Engineer: The target is cell division protein ZapA from Sulfobacillus.

Target sequence: MGEQIRTTVTIYGEDYSLVGDLPEDVVKALAYHVDNRIRVLASKNPRVSLNRLAVLTALNIAEEFFELQEQHQELISAMQQQWRSKREVKDATK

Starting minibinder: MSFADIDSDNPLLVAVILVLFALFGISLGNNGSADDILDDALEVLEDDDGEDAEEFKEFIEAIKRRRRS

In silico complex, binder last:
Amino acid sequence: MGEQIRTTVTIYGEDYSLVGDLPEDVVKALAYHVDNRIRVLASKNPRVSLNRLAVLTALNIAEEFFELQEQHQELISAMQQQWRSKREVKDATK
Amino acid sequence: MSFADIDSDNPLLVAVILVLFALFGISLGNNGSADDILDDALEVLEDDDGEDAEEFKEFIEAIKRRRRS
């Protein structure tokens, strides 16, 4: 993976262009999830500004991300062969 | 990955998006550009002294500390 990929996404009505080595479909899926999270918080908190909703969304997602990393590290240490990718496959498979 | 081409009056939202994509890069093991993205987010917020922006700047710094190996 050496090529830089330019991906344009829309989050809460605004366009953003990102350049990196991540696949376009992955970047768009992340933007979609971020957008959904902001919209859920906005519906529950109609008096809260967009800026505050965005910050809260980022904090929540980051906490979830770091919690999962800690769980994956504990699991990997216990199993010695399986990582978070096996965990993600199990969650992604029906 | 660098911040490109956002024409927005909402610098905090820009910084939020940058941080979330930095976390994604870390999750995939692509840590090389994550710190640059986090620094871009801090730069976007450099002149914003609002309460939400101050909270988010400290959050970005905490992410950077956690990324130290």
């Amino acid at each position: 993976m050496g090529e830089q990929i330019r991906t344009t996404v829309t989050i809460y009505g605004e366009d953003y262009s990102l350049v990196g080595d991540l696949p376009e479909d992955v970047v768009k899926a992340l933007a979609y999830h971020v957008d959904n999270r902001i919209r859920v918080l906005a519906s529950k908190n109609p008096r809260v500004s967009l800026n505050r909703l965005a910050v809260l969304t980022a904090l929540n997602i980051a906490e979830e991300f770091f919690e999962l990393q800690e769980q994956h590290q504990e699991l990997i240490s216990a199993m010695q062969q399986q990582w978070r990718s096996k965990r993600e496959v199990k969650d992604a498979t029906k | 990955m660098s911040f490109a081409d956002i024409d927005s009056d909402n610098p905090l939202l820009v910084a939020v998006i940058l941080v979330l994509f930095a976390l994604f890069g870390i999750s995939l093991g692509n840590n090389g550009s994550a710190d640059d993205i986090l620094d871009d987010a801090l730069e976007v917020l450099e002149d914003d002294d609002g309460e939400d922006a101050e909270e988010f700047k400290e959050f970005i710094e905490a992410i950077k500390r956690r990324r130290r190996s």

Analyst: Every structure and outcome here comes from prediction, with no binding measured.

Engineer: In the binder's first helix, F21 rests against target L18, V27, L30 and A31. What does F21M do?

Analyst: The variant ranks worse, and the model cannot place it confidently. Methionine is hydrophobic too, but probably fills this patch less well than a broad, rigid ring.

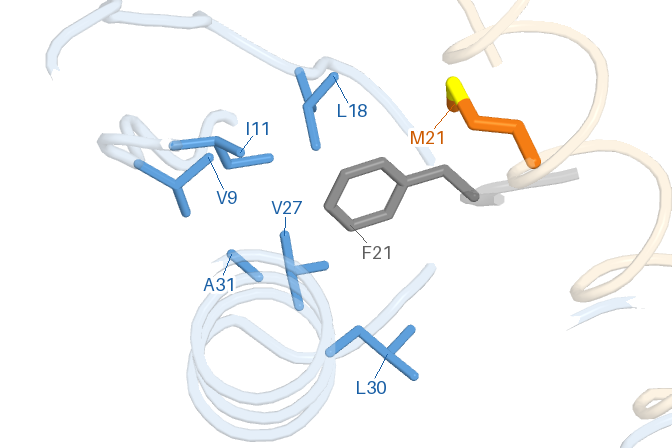
Binder F21M near target L18, V27, L30 and A31, with the old side chain gray, the new one orange and target residues blue. Here and below, any dashes link polar atoms that lie close in one sampled model; some don't hold up in repeat predictions, and the text doesn't count them.

Engineer: What about V16N+F21L+I26F? Besides F21, that changes V16, which touches target A54, V55 and A58, and I26, which meets target F65.

Analyst: Predicted binding is sharply reduced, with no reliable pose. A polar asparagine on a nonpolar surface and the missing ring at 21 are both plausible causes.

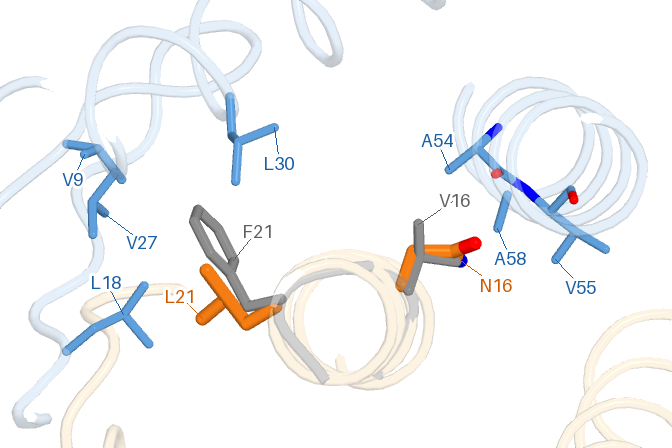
Binder V16N and F21L, overlaid on the parent pose, near target L18, L30, A54 and A58.

Engineer: Binder loop residue S8 grazes target E14, and S27 lies against target F65. How does S8H+S27W fare?

Analyst: It ranks about the same, so the parent sequence stays. H8 hydrogen-bonds to the target's D15 backbone and touches Y16, while W27 keeps the F65 contact. Elsewhere, gains and losses may offset each other.

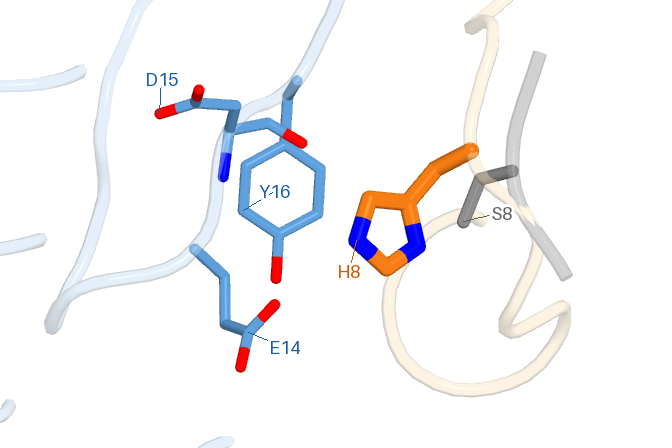
Binder S8H beside target E14, D15 and Y16, with the old binder overlaid on the new pose.

Engineer: And V16A alone, trimming the side chain that faces target A54, V55 and A58?

Analyst: The modelled interface deteriorates badly, leaving no trustworthy pose. Target alanines offer little bulk, so the binder probably needs valine's branches to close the gap.

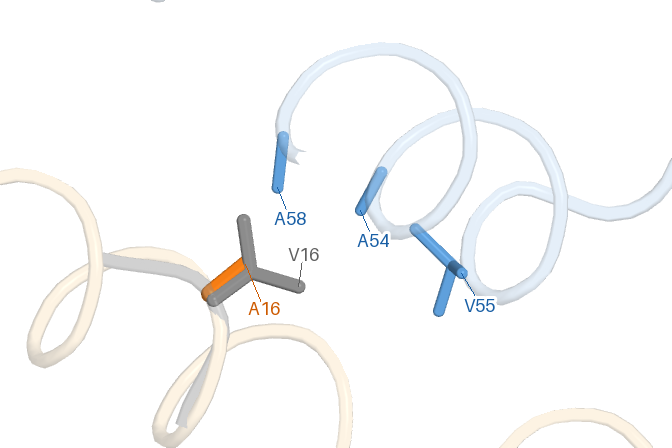
Binder V16A, overlaid on the parent pose, facing target A54, V55 and A58.

Engineer: Next is D7S+S8G+E55V. Binder D7 and S8 only brush target E14, and E55, in the third helix, has no lasting contact.

Analyst: Predicted binding is improved, and this becomes the parent sequence. The pose shifts, and binder S7, A4 and S2 form backbone hydrogen bonds with target S17, V19 and D21, respectively. G8 and the new valine make only glancing contact. Removing an acid near target E14 or loosening the loop may help the strands pair, but no mutation is isolated.

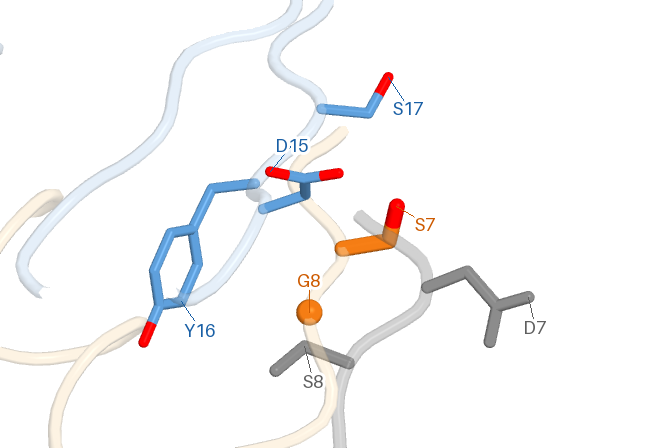
Binder D7S and S8G near target D15, Y16 and S17, with the old binder overlaid on the new pose.

Engineer: Binder M1 touches target L22, and I17 sits against target I11 and Y16. What comes of M1S+I17L?

Analyst: This ranks better, and both mutations carry forward. S1 has no steady partner, L17 keeps the isoleucine's partners, and some contacts elsewhere disappear, so the contacts don't explain the gain. Leucine's greater preference for helices might contribute.

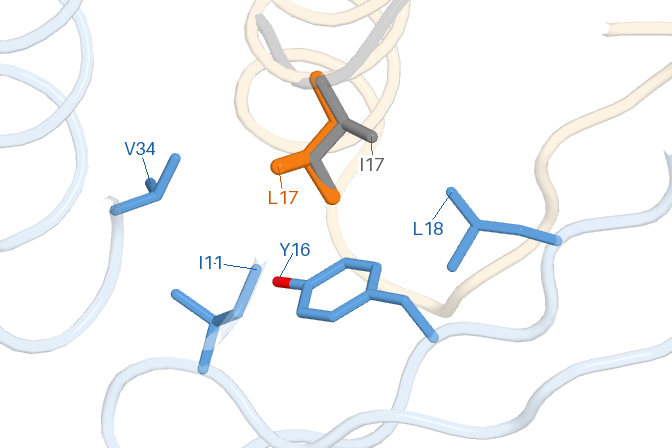
Binder I17L among target I11, Y16, L18 and V34.

Engineer: How about L20G+L23N+I63V? Binder L20 meets target V34, A58 and I61, L23 meets A62 and F65, and I63 meets F66.

Analyst: It ranks far worse, and its placement is uncertain. All these mutations remove hydrophobic surface, and glycine may also destabilize the helix. Their effects can't be separated.

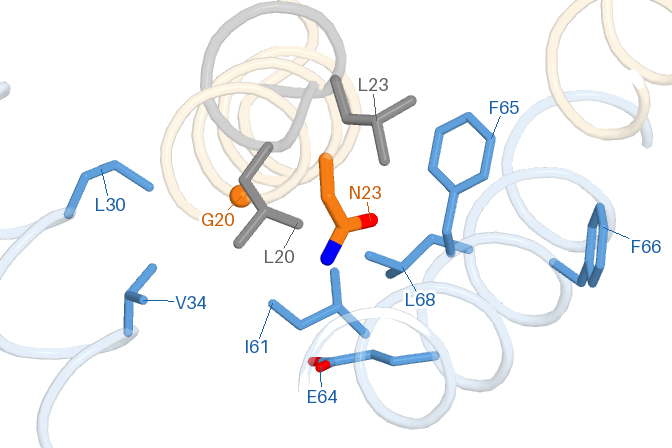
Binder L20G and L23N near target V34, I61, F65 and F66.

Engineer: Take F3R+F59Y. Binder F3 leans on target L22, and F59, in the third helix, on target L59 and A62.

Analyst: The modelled interface deteriorates markedly. R3 only skims target Q4, V19 and G20, and binder A4 loses its backbone bond to V19. Y59 keeps the same partners but brings a hydroxyl to a nonpolar surface. Either weaker strand pairing or that hydroxyl could be responsible.

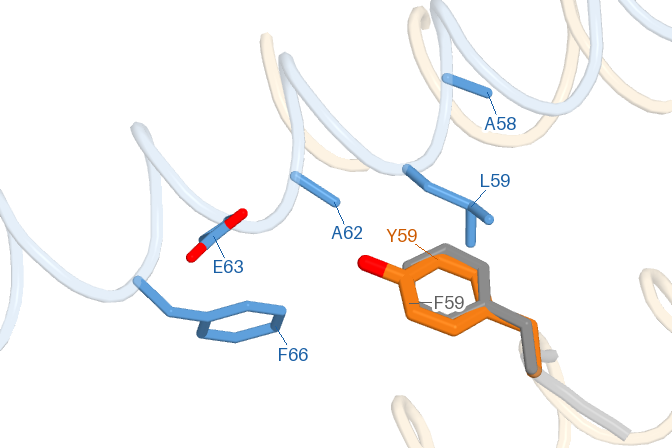
Binder F59Y near target A58, L59, A62 and F66.

Engineer: What happens with L17A+L20I? Binder L17 contacts target I11 and Y16, while L20 contacts V34, A58 and I61.

Analyst: Predicted binding is greatly reduced. I20 retains the leucine's partners, but A17 no longer reaches the target steadily, and binder V14 loses target Y16. A gap at 17 is the likelier cause, though that is an inference.

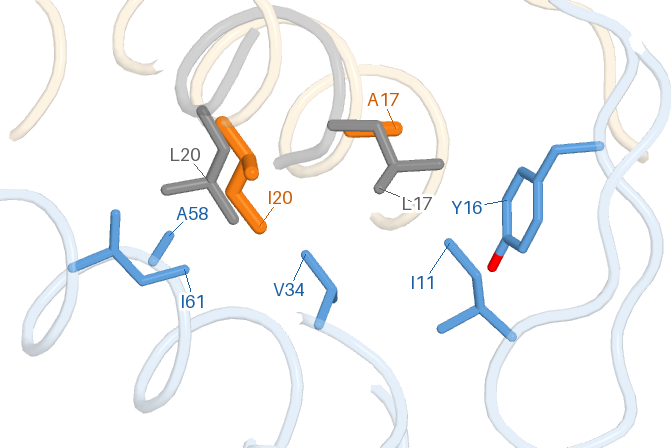
Binder L17A and L20I near target I11, Y16, V34, A58 and I61.

Engineer: Then F3W+L13I, where binder F3 touches target L22 and L13 touches target Y16?

Analyst: Predicted binding is essentially unchanged, and neither is kept. W3 merely brushes target V19, G20 and D21, while I13 contacts I11, Y16 and L50. Position 13 seems to tolerate another aliphatic shape.

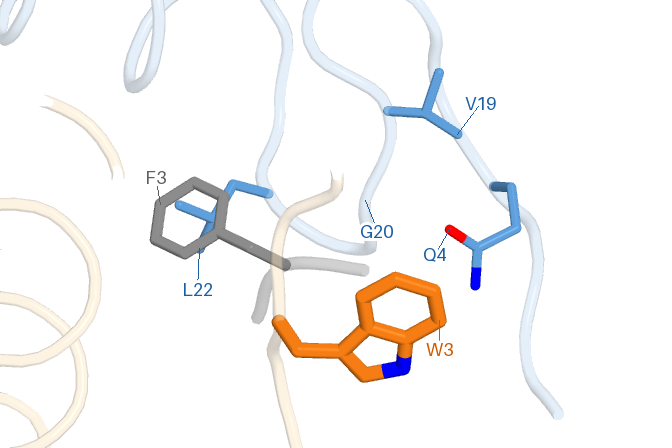
Binder F3W near target Q4, V19, G20 and L22.

Engineer: A4, in the binder's strand, has that backbone bond to target V19. What does A4I change?

Analyst: The modelled interface improves, and A4I joins the parent sequence. I4 settles against target L18, binder F21 gains target L22 and V27, and binder R66 forms a salt bridge with target E70. Isoleucine favors strands and offers more hydrophobic surface, which probably explains the benefit.

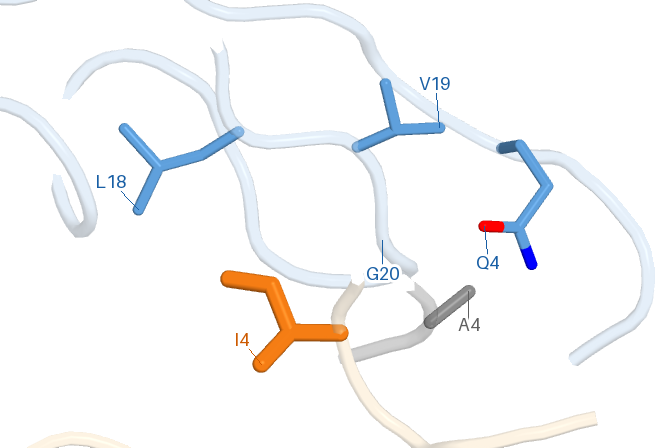
Binder A4I beside target Q4, L18, V19 and G20.

Engineer: Consider S7T+L13E. Binder S7 pairs with the backbone of target S17, and L13 now lies against target Y16 and L50.

Analyst: That ranks much worse. T7 preserves the pairing, and E13 keeps its neighbors and even hydrogen-bonds to target Y16. That bond probably cannot repay the cost of putting a charge among hydrophobic residues, though threonine may contribute too.

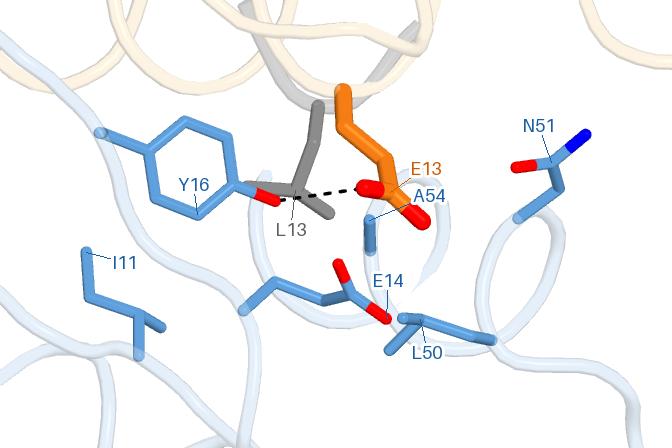
Binder L13E near target I11, E14, Y16 and L50.

Engineer: Binder D5 has a backbone bond with target V19. What is the effect of reversing its charge with D5K?

Analyst: The ranking holds level, so D5 stays. K5 makes the same bond, suggesting that the backbone matters more here than the charge.

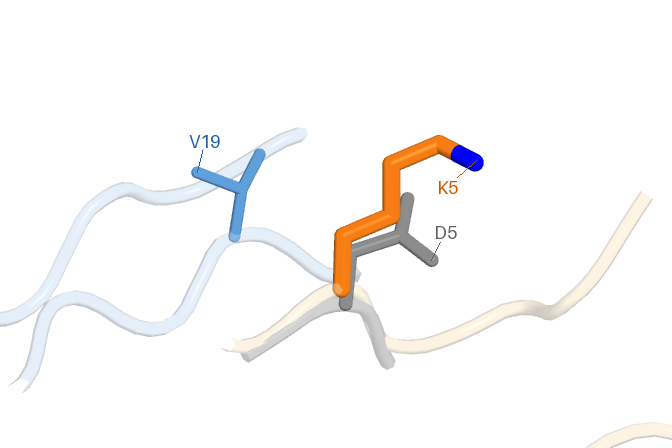
Binder D5K beside target V19.

Engineer: And V16W+F21D? Binder V16 currently touches target A54 and A58, and F21 touches L18, L22, V27 and L30.

Analyst: Predicted binding is heavily reduced, and no dependable pose emerges. Tryptophan may be too large for the valine's space, while aspartate brings charge to a greasy patch. Either could suffice.

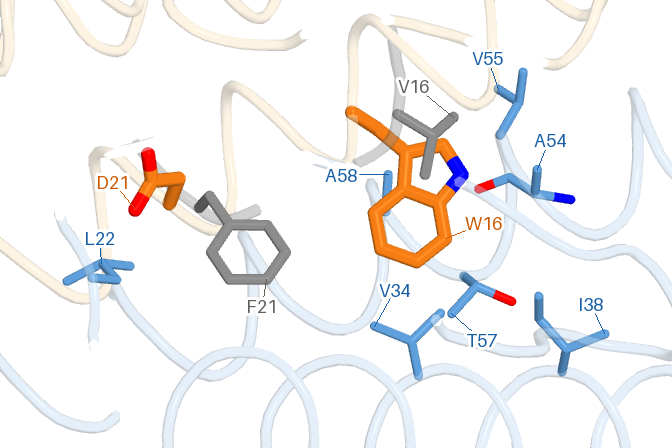
Binder V16W and F21D near target L22, V34, A54 and A58.

Engineer: What of L13E+L20M, replacing the leucine against target Y16 and L50 and the one against target V34, A58 and I61?

Analyst: The variant ranks far worse and cannot be positioned with confidence. L13E has now appeared in two steep declines, which points toward the charge, although it is never tested alone.

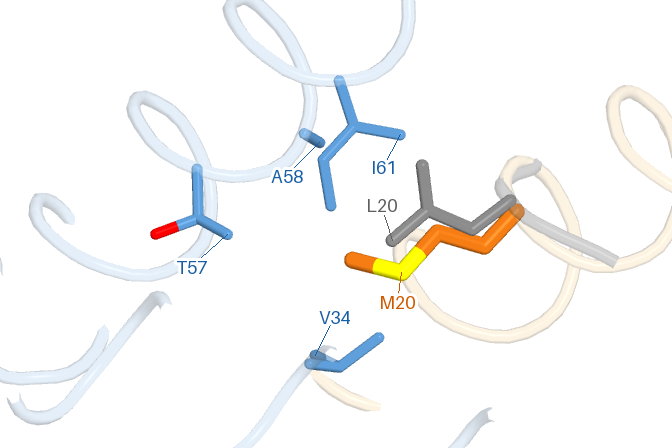
Binder L20M, overlaid on the parent pose, near target V34, T57, A58 and I61.

Engineer: Next, F3K+F59M+R66S. Binder F3 meets target L22, F59 meets target L59 and A62, and R66 touches target F66 and bridges to E70.

Analyst: Predicted binding is about unchanged, and the parent sequence stands. K3 and S66 make only faint contact, while M59 lies against target A58 and L59. The ring at 3 and the salt bridge appear dispensable. With a positive charge tolerated at 3, tyrosine becomes the stronger suspect in F3R+F59Y.

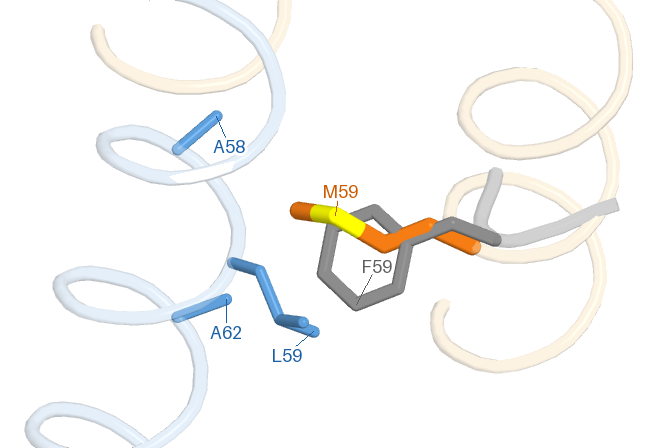
Binder F59M near target A58, L59 and A62.

Engineer: How does D9P+L20V fare? Binder loop residue D9 has no stable partner, and L20 touches target V34, A58 and I61.

Analyst: Predicted binding is improved, making this the parent sequence. P9 rests against target E14 and Y16. V20 keeps only target V34, which binder L17 now reaches too, and binder D52 gains target N51. Proline may stiffen the loop and removes an acid near E14, while valine may let the helix settle differently. Neither can take sole credit.

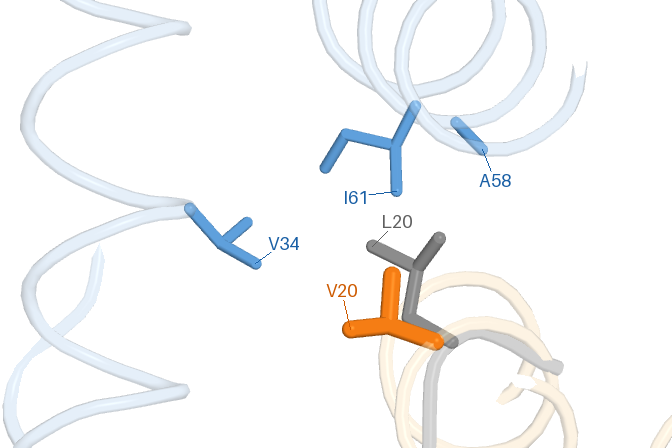
Binder L20V near target V34, A58 and I61.

Engineer: Which design is best overall?

Analyst: That last variant, carrying M1S+A4I+D7S+S8G+D9P+I17L+L20V+E55V. It ranks far better than the start, and its predicted interface is confident.

Final sequence: SSFIDISGPNPLLVAVLLVVFALFGISLGNNGSADDILDDALEVLEDDDGEDAEVFKEFIEAIKRRRRS

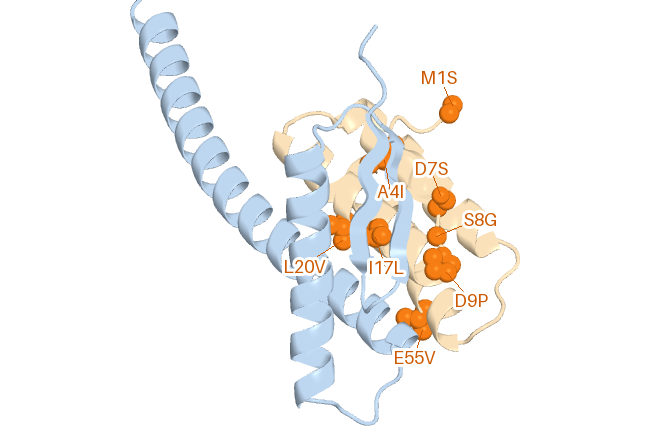
The final complex, with the target pale blue, the binder pale orange and side chains that differ from the start as orange spheres.

Engineer: What does this target want from a binder?

Analyst: The predictions favor a strand paired with target S17 and V19, alongside a hydrophobic helix. The strand bonds through its backbone at binder positions 5 and 7, with isoleucine at 4 covering target L18.

In the helix, they favor valine at 16 against target A54 and A58, and phenylalanine at 21 against target L18, L22, V27 and L30, the positions best supported by single mutations. Combined mutations suggest aliphatic residues at 13 and 17 around target I11 and Y16, proline at 9 just before the helix, and valine at 20 facing target V34. Binder L23, I26, F59 and I63 extend the nonpolar contact across target L59, A62, F65 and F66, with methionine tolerated at 59.

The predictions argue against shrinking 16 or replacing the ring at 21 and, less certainly, against charge at 13, tyrosine at 59, or stripping hydrophobic bulk from 17, or from 20 and 23 together. Positions 3, 5 and 66 appear more forgiving.